A surface that mixes hydrophobic side chains with charged ones poses a problem for any binder, which must cover the former without stripping water from the latter unless it offers a polar partner in return. The site studied here, on a DUF982 domain-containing protein from the Rhizobium/Agrobacterium group, was of this kind, with leucine, isoleucine and methionine lying among acidic residues on helices and adjoining loops.

The target sequence was: MKRDTLRLFPAVTLVMEGAGEYRRIDSVQSATKTLLEHWPIEDGEEYLSAIKVCLDAMMGTVHPSAAREALIKAAAEAGVSVMQ

The starting binder was a nanobody (VHH): ELQLVESGGGLVQAGGSLTVSCAASGRTISDFNMGWSRQAPGKERELVAVIVGSEQTVYADTVKGRFTISRDNAKNTLYLQMNSLKPEDTAMYYCAAIRRRGGGRIYWGQGTQVTVSG

Co-folded model of the target and the binder:
Amino acid sequence: MKRDTLRLFPAVTLVMEGAGEYRRIDSVQSATKTLLEHWPIEDGEEYLSAIKVCLDAMMGTVHPSAAREALIKAAAEAGVSVMQ
Amino acid sequence: ELQLVESGGGLVQAGGSLTVSCAASGRTISDFNMGWSRQAPGKERELVAVIVGSEQTVYADTVKGRFTISRDNAKNTLYLQMNSLKPEDTAMYYCAAIRRRGGGRIYWGQGTQVTVSG
């Protein structure tokens, strides 16, 4: 059994795109999908770092909370609002 | 419609090398974030390497330095060169294509088995 097979973290809600789309993200898998499919930029330093942290969290080499933190930094870089 | 077909898997001794390929048809892979995932028996599918945008590569630490993802847009083909293989790398390897405009769909191939003995 892998150590954190669910790879969950406390939810983060992002305000995506001009349509006011909200995305609630509470897992490494959903964070990765959001970064690769829904992200407004292709080449930010924090964006690429968040993808890497998510890959490592999927492999179990970093804690899922690191992916959450990296996602928030990538959101700030991209001008994506994080809701409380 | 995008179709992905992997090939090149096989049995390799630990320490060996292998390249797997993913031939794409129906759409140009340059329109996608392309990656390789793997799934070992009883485990979840895990993304190990991805090309983001035109040429930016990202690797999980467990494969960085040993695996190289690349693509040849003229041949519409994605590659994963795997060196210094370990028994832990044994898995079904899947090509993945992820479109940036949303919709939630990931395109997968059928997979190619890589087995590392020793």
């Amino acid at each position: 059994m892998k150590r954190d097979t669910l790879r969950l973290f406390p939810a983060v809600t992002l305000v995506m795109e001009g349509a006011g789309e909200y995305r609630r993200i509470d897992s490494v898998q959903s964070a990765t999908k959001t970064l690769l499919e829904h992200w407004p930029i292709e080449d930010g330093e924090e964006y690429l770092s968040a993808i890497k942290v998510c890959l490592d969290a999927m492999m179990g080499t970093v804690h899922p909370s690191a992916a959450r933190e990296a996602l928030i930094k990538a959101a700030a870089e991209a001008g994506v609002s994080v809701m409380q | 419609e995008l179709q992905l077909v992997e090939s090149g898997g096989g049995l390799v001794q630990a320490g060996g090398s292998l390249t797997v390929s993913c031939a794409a048809s129906g759409r140009t892979i340059s329109d996608f974030n392309m990656g390789w995932s793997r799934q070992a028996p009883g485990k979840e599918r895990e993304l190990v390497a991805v090309i983001v945008g035109s040429e930016q590569t990202v690797y999980a630490d467990t494969v960085k330095g040993r695996f190289t993802i690349s693509r040849d847009n003229a041949k519409n083909t994605l590659y994963l060169q795997m060196n210094s293989l370990k028994p832990e790398d044994t898995a079904m390897y899947y090509c993945a294509a992820i479109r940036r405009r949303g919709g939630g769909r990931i395109y997968w191939g059928q997979g190619t088995q890589v087995t590392v003995s020793g």

All structures and binding effects described here were computed, and none was measured experimentally. Residues are numbered sequentially along each chain, without an antibody numbering scheme, and belong to the binder unless marked as the target's.

In the starting model, framework residues covered target Leu55 and Met59, while Asp61 formed a salt bridge with target Lys52. Among the binding loops, CDR1 reached the backbone of target Leu36, CDR2 lay against target Leu48 and Ile51, and CDR3 met target Leu36 and Glu37. Each candidate carried swaps made in the reference, the best design up to that point.

The Gly102→Ala candidate was predicted to associate far less readily than the starting reference. This CDR3 glycine had only grazed target Glu37 and His38, and alanine still grazed the glutamate. So small a difference in contacts did not explain the loss.

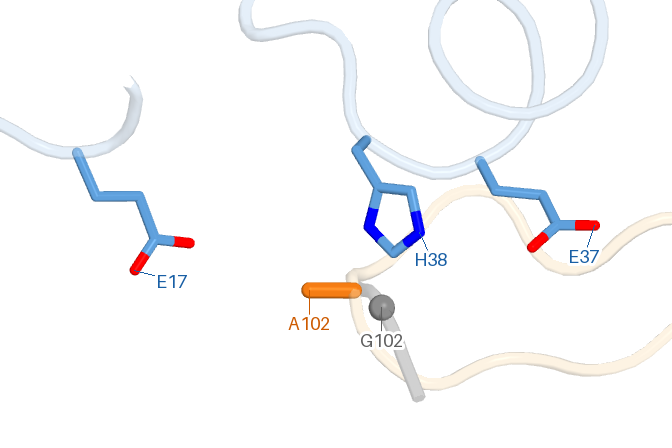
Gly102→Ala, with the old residue in gray, the new one in orange, and target Glu17, Glu37 and His38 in blue. Dashes in these pictures mark polar contacts in a single prediction; the discussion ignores those that don't recur across predictions.

Owing to Arg101→Gly in CDR3, the modelled complex strengthened, and this candidate became the reference. Arginine had scarcely reached target Glu37, whereas glycine formed a backbone-to-backbone hydrogen bond with it. Removing the side chain may have let the loop approach more closely. In the framework, Ala60 shifted from target Leu55 to target Met59.

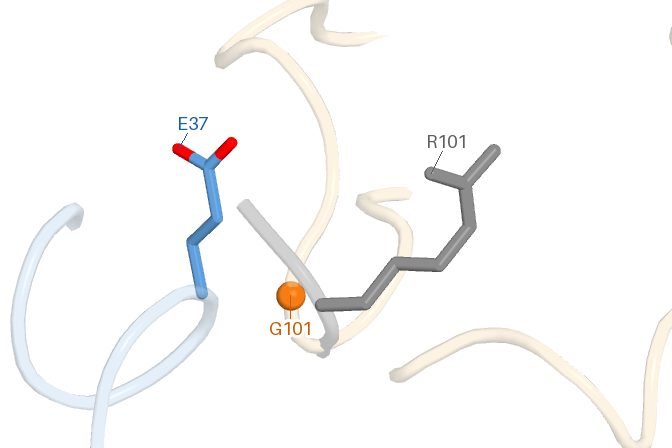
Arg101→Gly beside target Glu37.

Due to Gln56→Asn and Ile106→Thr, the predicted interaction was reinforced, and both swaps were carried forward. In CDR2, the shorter Asn56 kept target Leu48 but released target Asp43, while Val52 gained packing against target Tyr47 and Leu48. In CDR3, threonine hydrogen-bonded to target Glu37 where isoleucine had lacked a steady partner, although backbone bonds from Gly103 and Gly104 to the target disappeared. Either swap could have supplied the benefit.

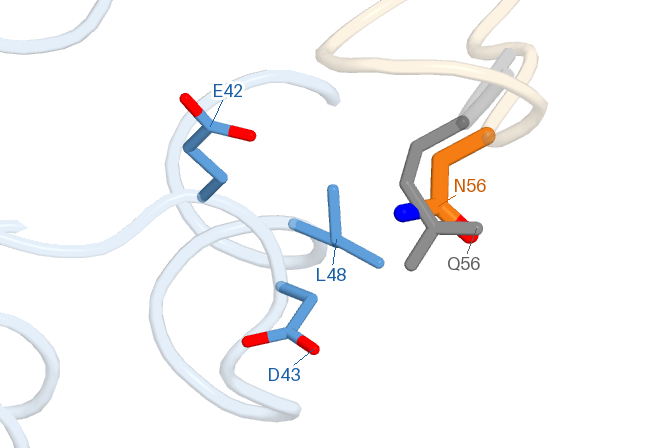
Gln56→Asn with target Glu42, Asp43 and Leu48.

The candidate bearing Val58→Met and Gly103→Ile was expected to bind far less readily than the reference. Methionine kept valine's CDR2 contacts with target Ile51 and Lys52 and added target Leu48, while position 103 remained peripheral. However, Arg100 lost its hydrogen bonds to the backbone of target Trp39 and Ile41, suggesting that a disturbance of CDR3 outweighed the extra packing.

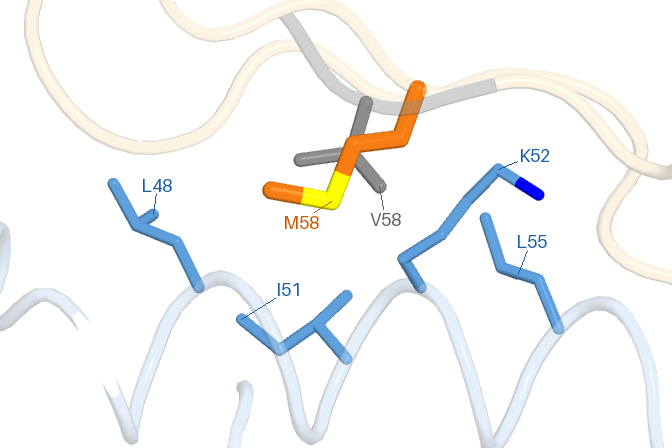
Val58→Met with target Leu48, Ile51, Lys52 and Leu55.

With Ile98→Arg, Arg99→Ser and Arg100→Tyr in CDR3, the computed complex weakened greatly. Arg98 preserved isoleucine's packing and added a salt bridge to target Glu37, and position 99 stayed marginal. Tyrosine, though, reproduced neither the bonds from Arg100 to the target backbone nor its salt bridge with target Glu42, and Gly101 lost its backbone bond. The new charge pair apparently could not compensate.

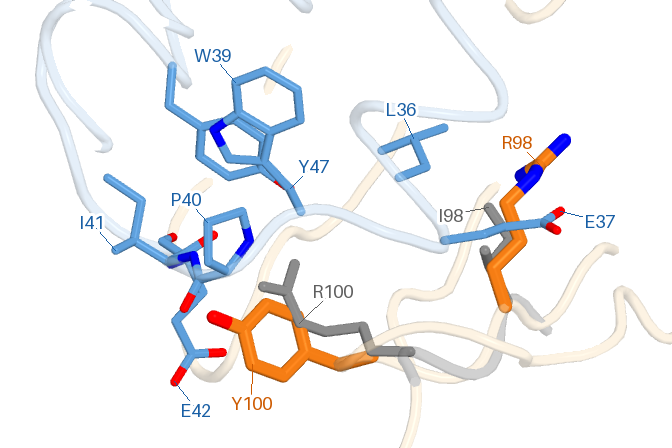
Arg100→Tyr and Ile98→Arg near target Leu36, Glu37, Trp39, Ile41 and Glu42.

Due to Arg100→Ile alone, the predicted interaction was severely undermined. Isoleucine merely brushed target Leu36 and Glu37, giving up the links to target Trp39, Ile41 and Glu42. Arginine probably suited this loop because its long, cationic side chain can donate hydrogen bonds to backbone carbonyls while pairing with a carboxylate.

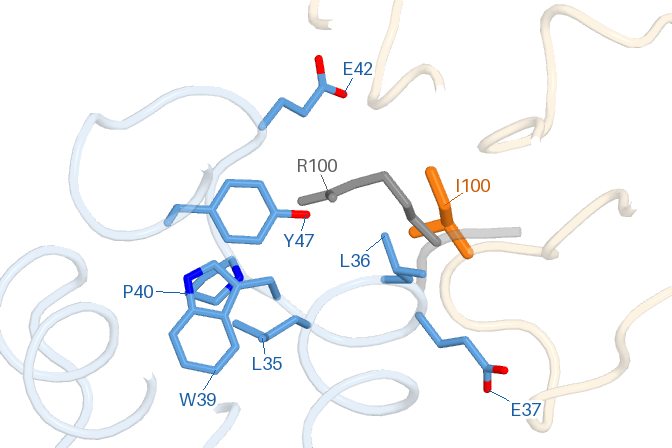
Arg100→Ile near target Leu36, Glu37, Trp39 and Glu42.

The candidate combining Gly102→Arg, Gly103→Leu and Arg105→Ala was predicted to associate more readily and became the reference. Arg102 packed against target Gly18, where glycine had made no lasting contact. Leu103 had no steady partner, and position 105 remained marginal. The backbones of Gly101 and Thr106 gained hydrogen bonds to target His38 and Glu37, respectively, so the swaps may together have seated CDR3 better.

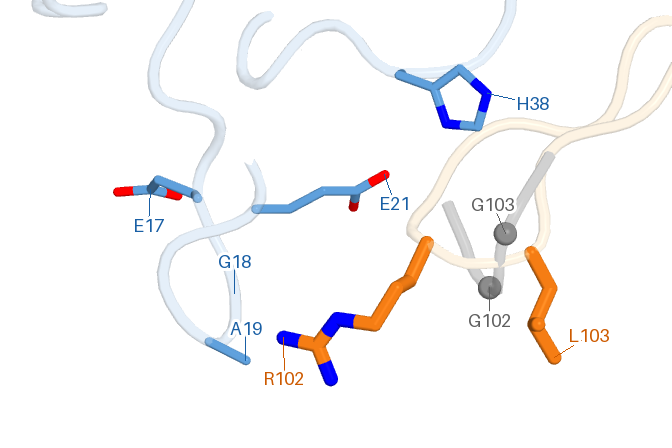
Gly102→Arg and Gly103→Leu near target Gly18, Glu21 and His38.

Owing to Val52→His and Arg100→Tyr, the complex was expected to weaken sharply. The binder could not be placed reliably, leaving its new contacts unknown. Valine had rested against target Tyr47, Leu48 and Ile51, but removing Arg100 might by itself have accounted for the decline.

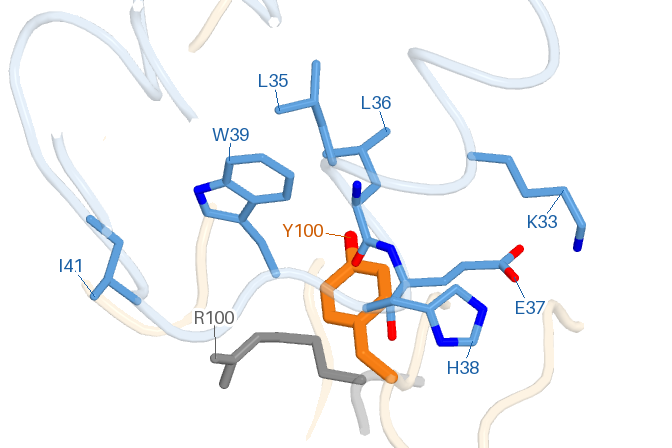
Arg100→Tyr, laid onto the reference pose, near target Glu37, Trp39 and Ile41.

After Val52→Leu, Leu103→Asp and Ala105→Tyr, the modelled interaction was essentially undisturbed, and the reference was retained. Of valine's partners, Leu52 kept only target Ile51, while positions 103 and 105 stayed largely out of contact. Val50 gained target Leu36 and Ser54 bonded to the backbone of target Glu42, perhaps offsetting the reduced packing and a lost Thr106 backbone bond.

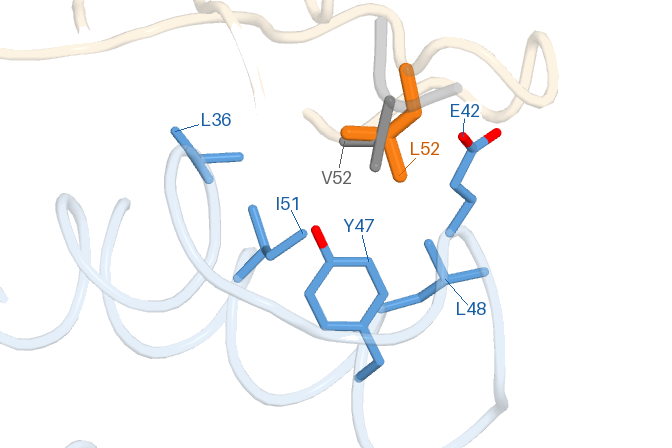
Val52→Leu with target Tyr47, Leu48 and Ile51.

The candidate with Gly53→Ala, Val58→Ile and Ile98→Pro was computed to associate much less readily. Position 53 still skimmed target Glu42 and Ile58 added target Leu48, but proline lost the packing against target Glu37. Val52 also parted from target Tyr47 and Ile51. Proline's constrained backbone may have distorted CDR3, although its effect was not isolated.

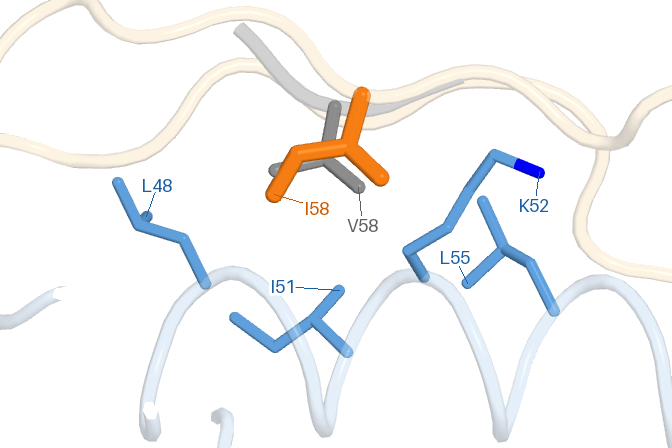
Val58→Ile with target Leu48, Ile51, Lys52 and Leu55.

With Ala105→Lys, the predicted complex stayed about as stable as before, and the swap was not kept. Like alanine, lysine only grazed target Glu37, suggesting that a positive charge offered little unless positioned to pair with the acid.

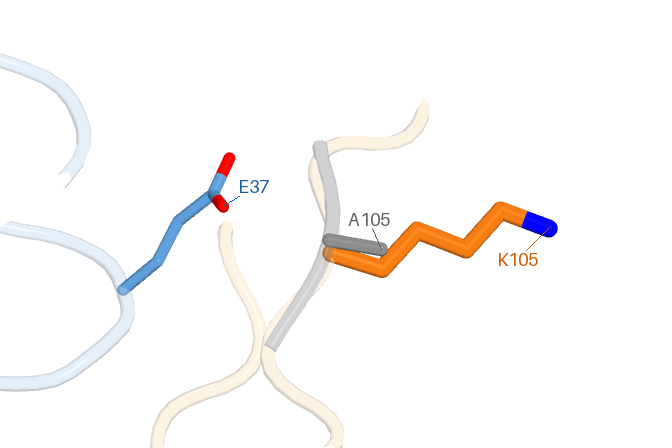
Ala105→Lys beside target Glu37.

Val58→Leu and Ile98→Tyr left the computed interaction about unchanged, so the reference stood. Leucine kept target Ile51 and exchanged target Lys52 for target Leu48, while tyrosine preserved the packing against target Leu36 and Glu37. Both positions seemed to tolerate these larger side chains, but gains elsewhere, including a bond from Thr106 to target Lys33, brought no net advantage.

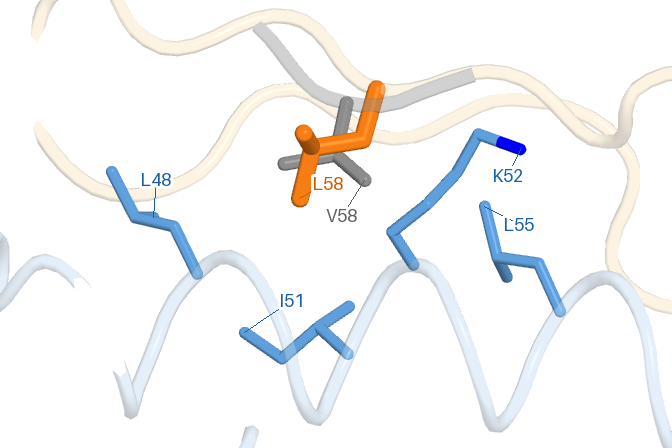
Val58→Leu with target Leu48, Ile51, Lys52 and Leu55.

The candidate carrying Asn33→His and Val52→Leu was predicted to associate about as readily as the reference and was set aside. In CDR1, histidine traded the bond to the backbone of target Leu36 for packing against target Glu42. Leu52 again held only target Ile51, and Arg100 lost its bond to target Trp39. New polar links, from Ser54 to target Glu42 and from Arg102 to target Glu21, may have balanced these losses.

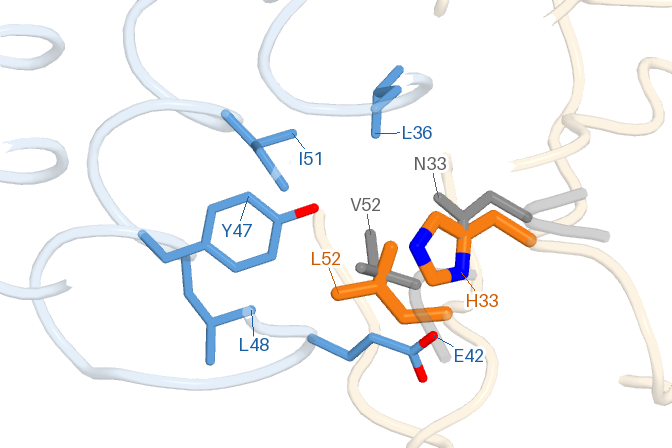
Val52→Leu and Asn33→His with target Leu36, Glu42 and Ile51.

Owing to Val58→Tyr, Arg100→Lys and Thr106→Arg, the modelled complex weakened drastically. No dependable pose emerged to show what replaced the original residues' contacts, including those with target Ile51, Glu42 and Glu37. Keeping a positive charge at position 100 was insufficient in this combination.

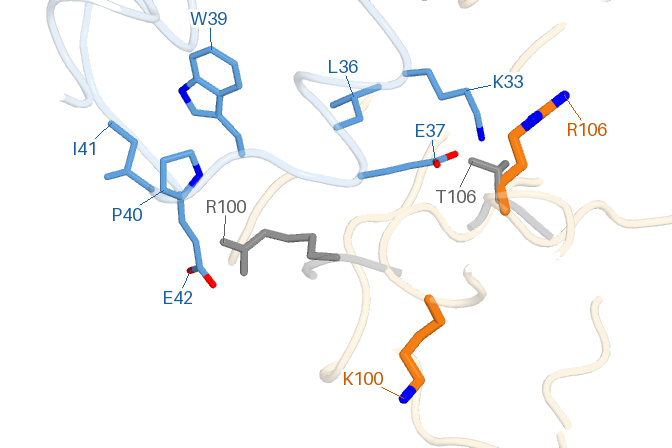
Arg100→Lys and Thr106→Arg, laid onto the reference pose, near target Glu37, Trp39 and Glu42.

Due to Val52→Asp and Gly101→Ser, the predicted interaction was badly undermined, and the binding geometry was again uncertain. A carboxylate would plausibly be costly to bury against target Tyr47, Leu48 and Ile51. Serine might also have disrupted the bonds that glycine had made to target Glu37 and His38.

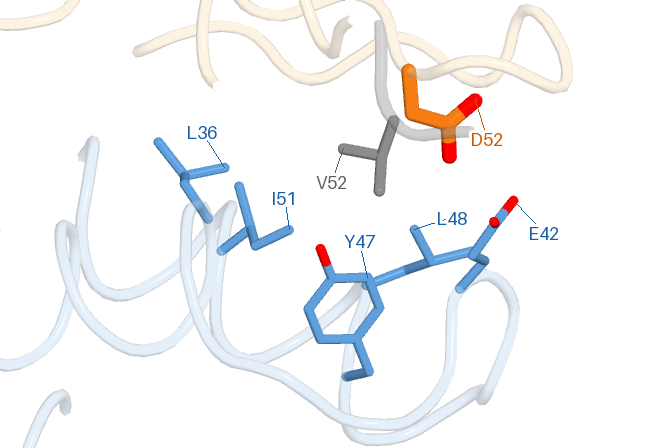
Val52→Asp with target Tyr47, Leu48 and Ile51.

The Val58→Asn candidate was expected to associate far less readily than the reference. Asparagine touched target Ile51 and Lys52 just as valine had, although Ala60 lost target Met59. The likely cost was chemical, since an amide against a nonpolar surface gives up water without gaining hydrogen bonds.

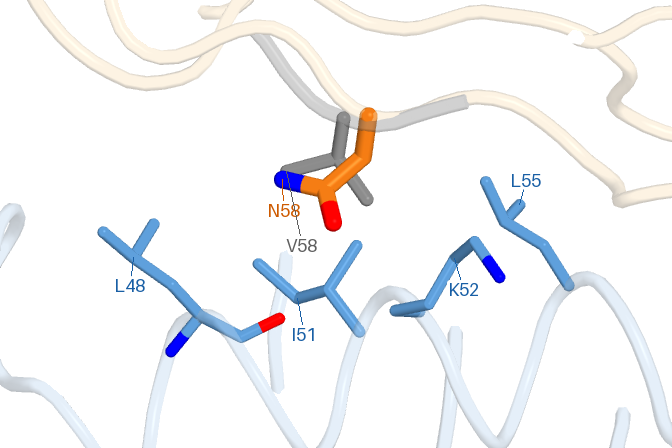
Val58→Asn with target Leu48, Ile51, Lys52 and Leu55.

With Val52→Trp, Gly53→Asn and Arg102→Tyr, the computed complex weakened. Tryptophan kept valine's partners and added target Glu42, but Asn53 found no steady contact and Tyr102 gave up target Gly18. Asn33 also lost its bond to target Leu36, and Ile98 its packing against target Glu37, so the added bulk may have displaced neighbouring contacts.

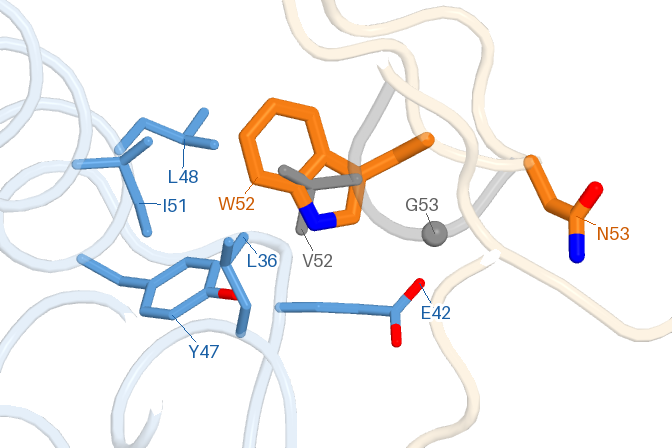
Val52→Trp and Gly53→Asn with target Glu42, Tyr47, Leu48 and Ile51.

The best design overall carried Gln56→Asn, Arg101→Gly, Gly102→Arg, Gly103→Leu, Arg105→Ala and Ile106→Thr. It had a confidently modelled interface and was predicted to bind far better than the starting nanobody.

Its sequence was: ELQLVESGGGLVQAGGSLTVSCAASGRTISDFNMGWSRQAPGKERELVAVIVGSENTVYADTVKGRFTISRDNAKNTLYLQMNSLKPEDTAMYYCAAIRRGRLGATYWGQGTQVTVSG

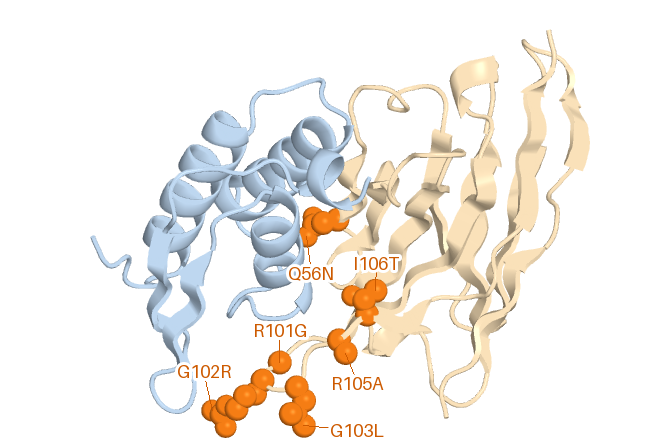
The whole final complex, with the target in pale blue, the binder in pale orange, and side chains that differ from the start as orange spheres.

Taken together, the predictions favored a binder that was nonpolar against the target helix spanning Tyr47 to Met59 and rich in hydrogen bonds along target Leu36 to Glu42. On the helix, they favored compact aliphatic residues at positions 52 and 58, with valine retained and leucine tolerated in combinations. The framework contacts of Leu47, Val48, Ala60 and Asp61 completed that face but were never varied. In CDR3, the clearest preferences were arginine at 100, reaching the target backbone and target Glu42, and glycine at 101. These were accompanied by a packing residue at 98 (isoleucine or tyrosine) and by Arg102 and Thr106, whose individual contributions were not isolated, while position 105 was permissive. The predictions argued against removing Arg100 or placing a polar amide at 58 and, less certainly, against aspartate at 52 or proline at 98. Added contacts seldom improved predicted binding when they came with the loss of these anchors.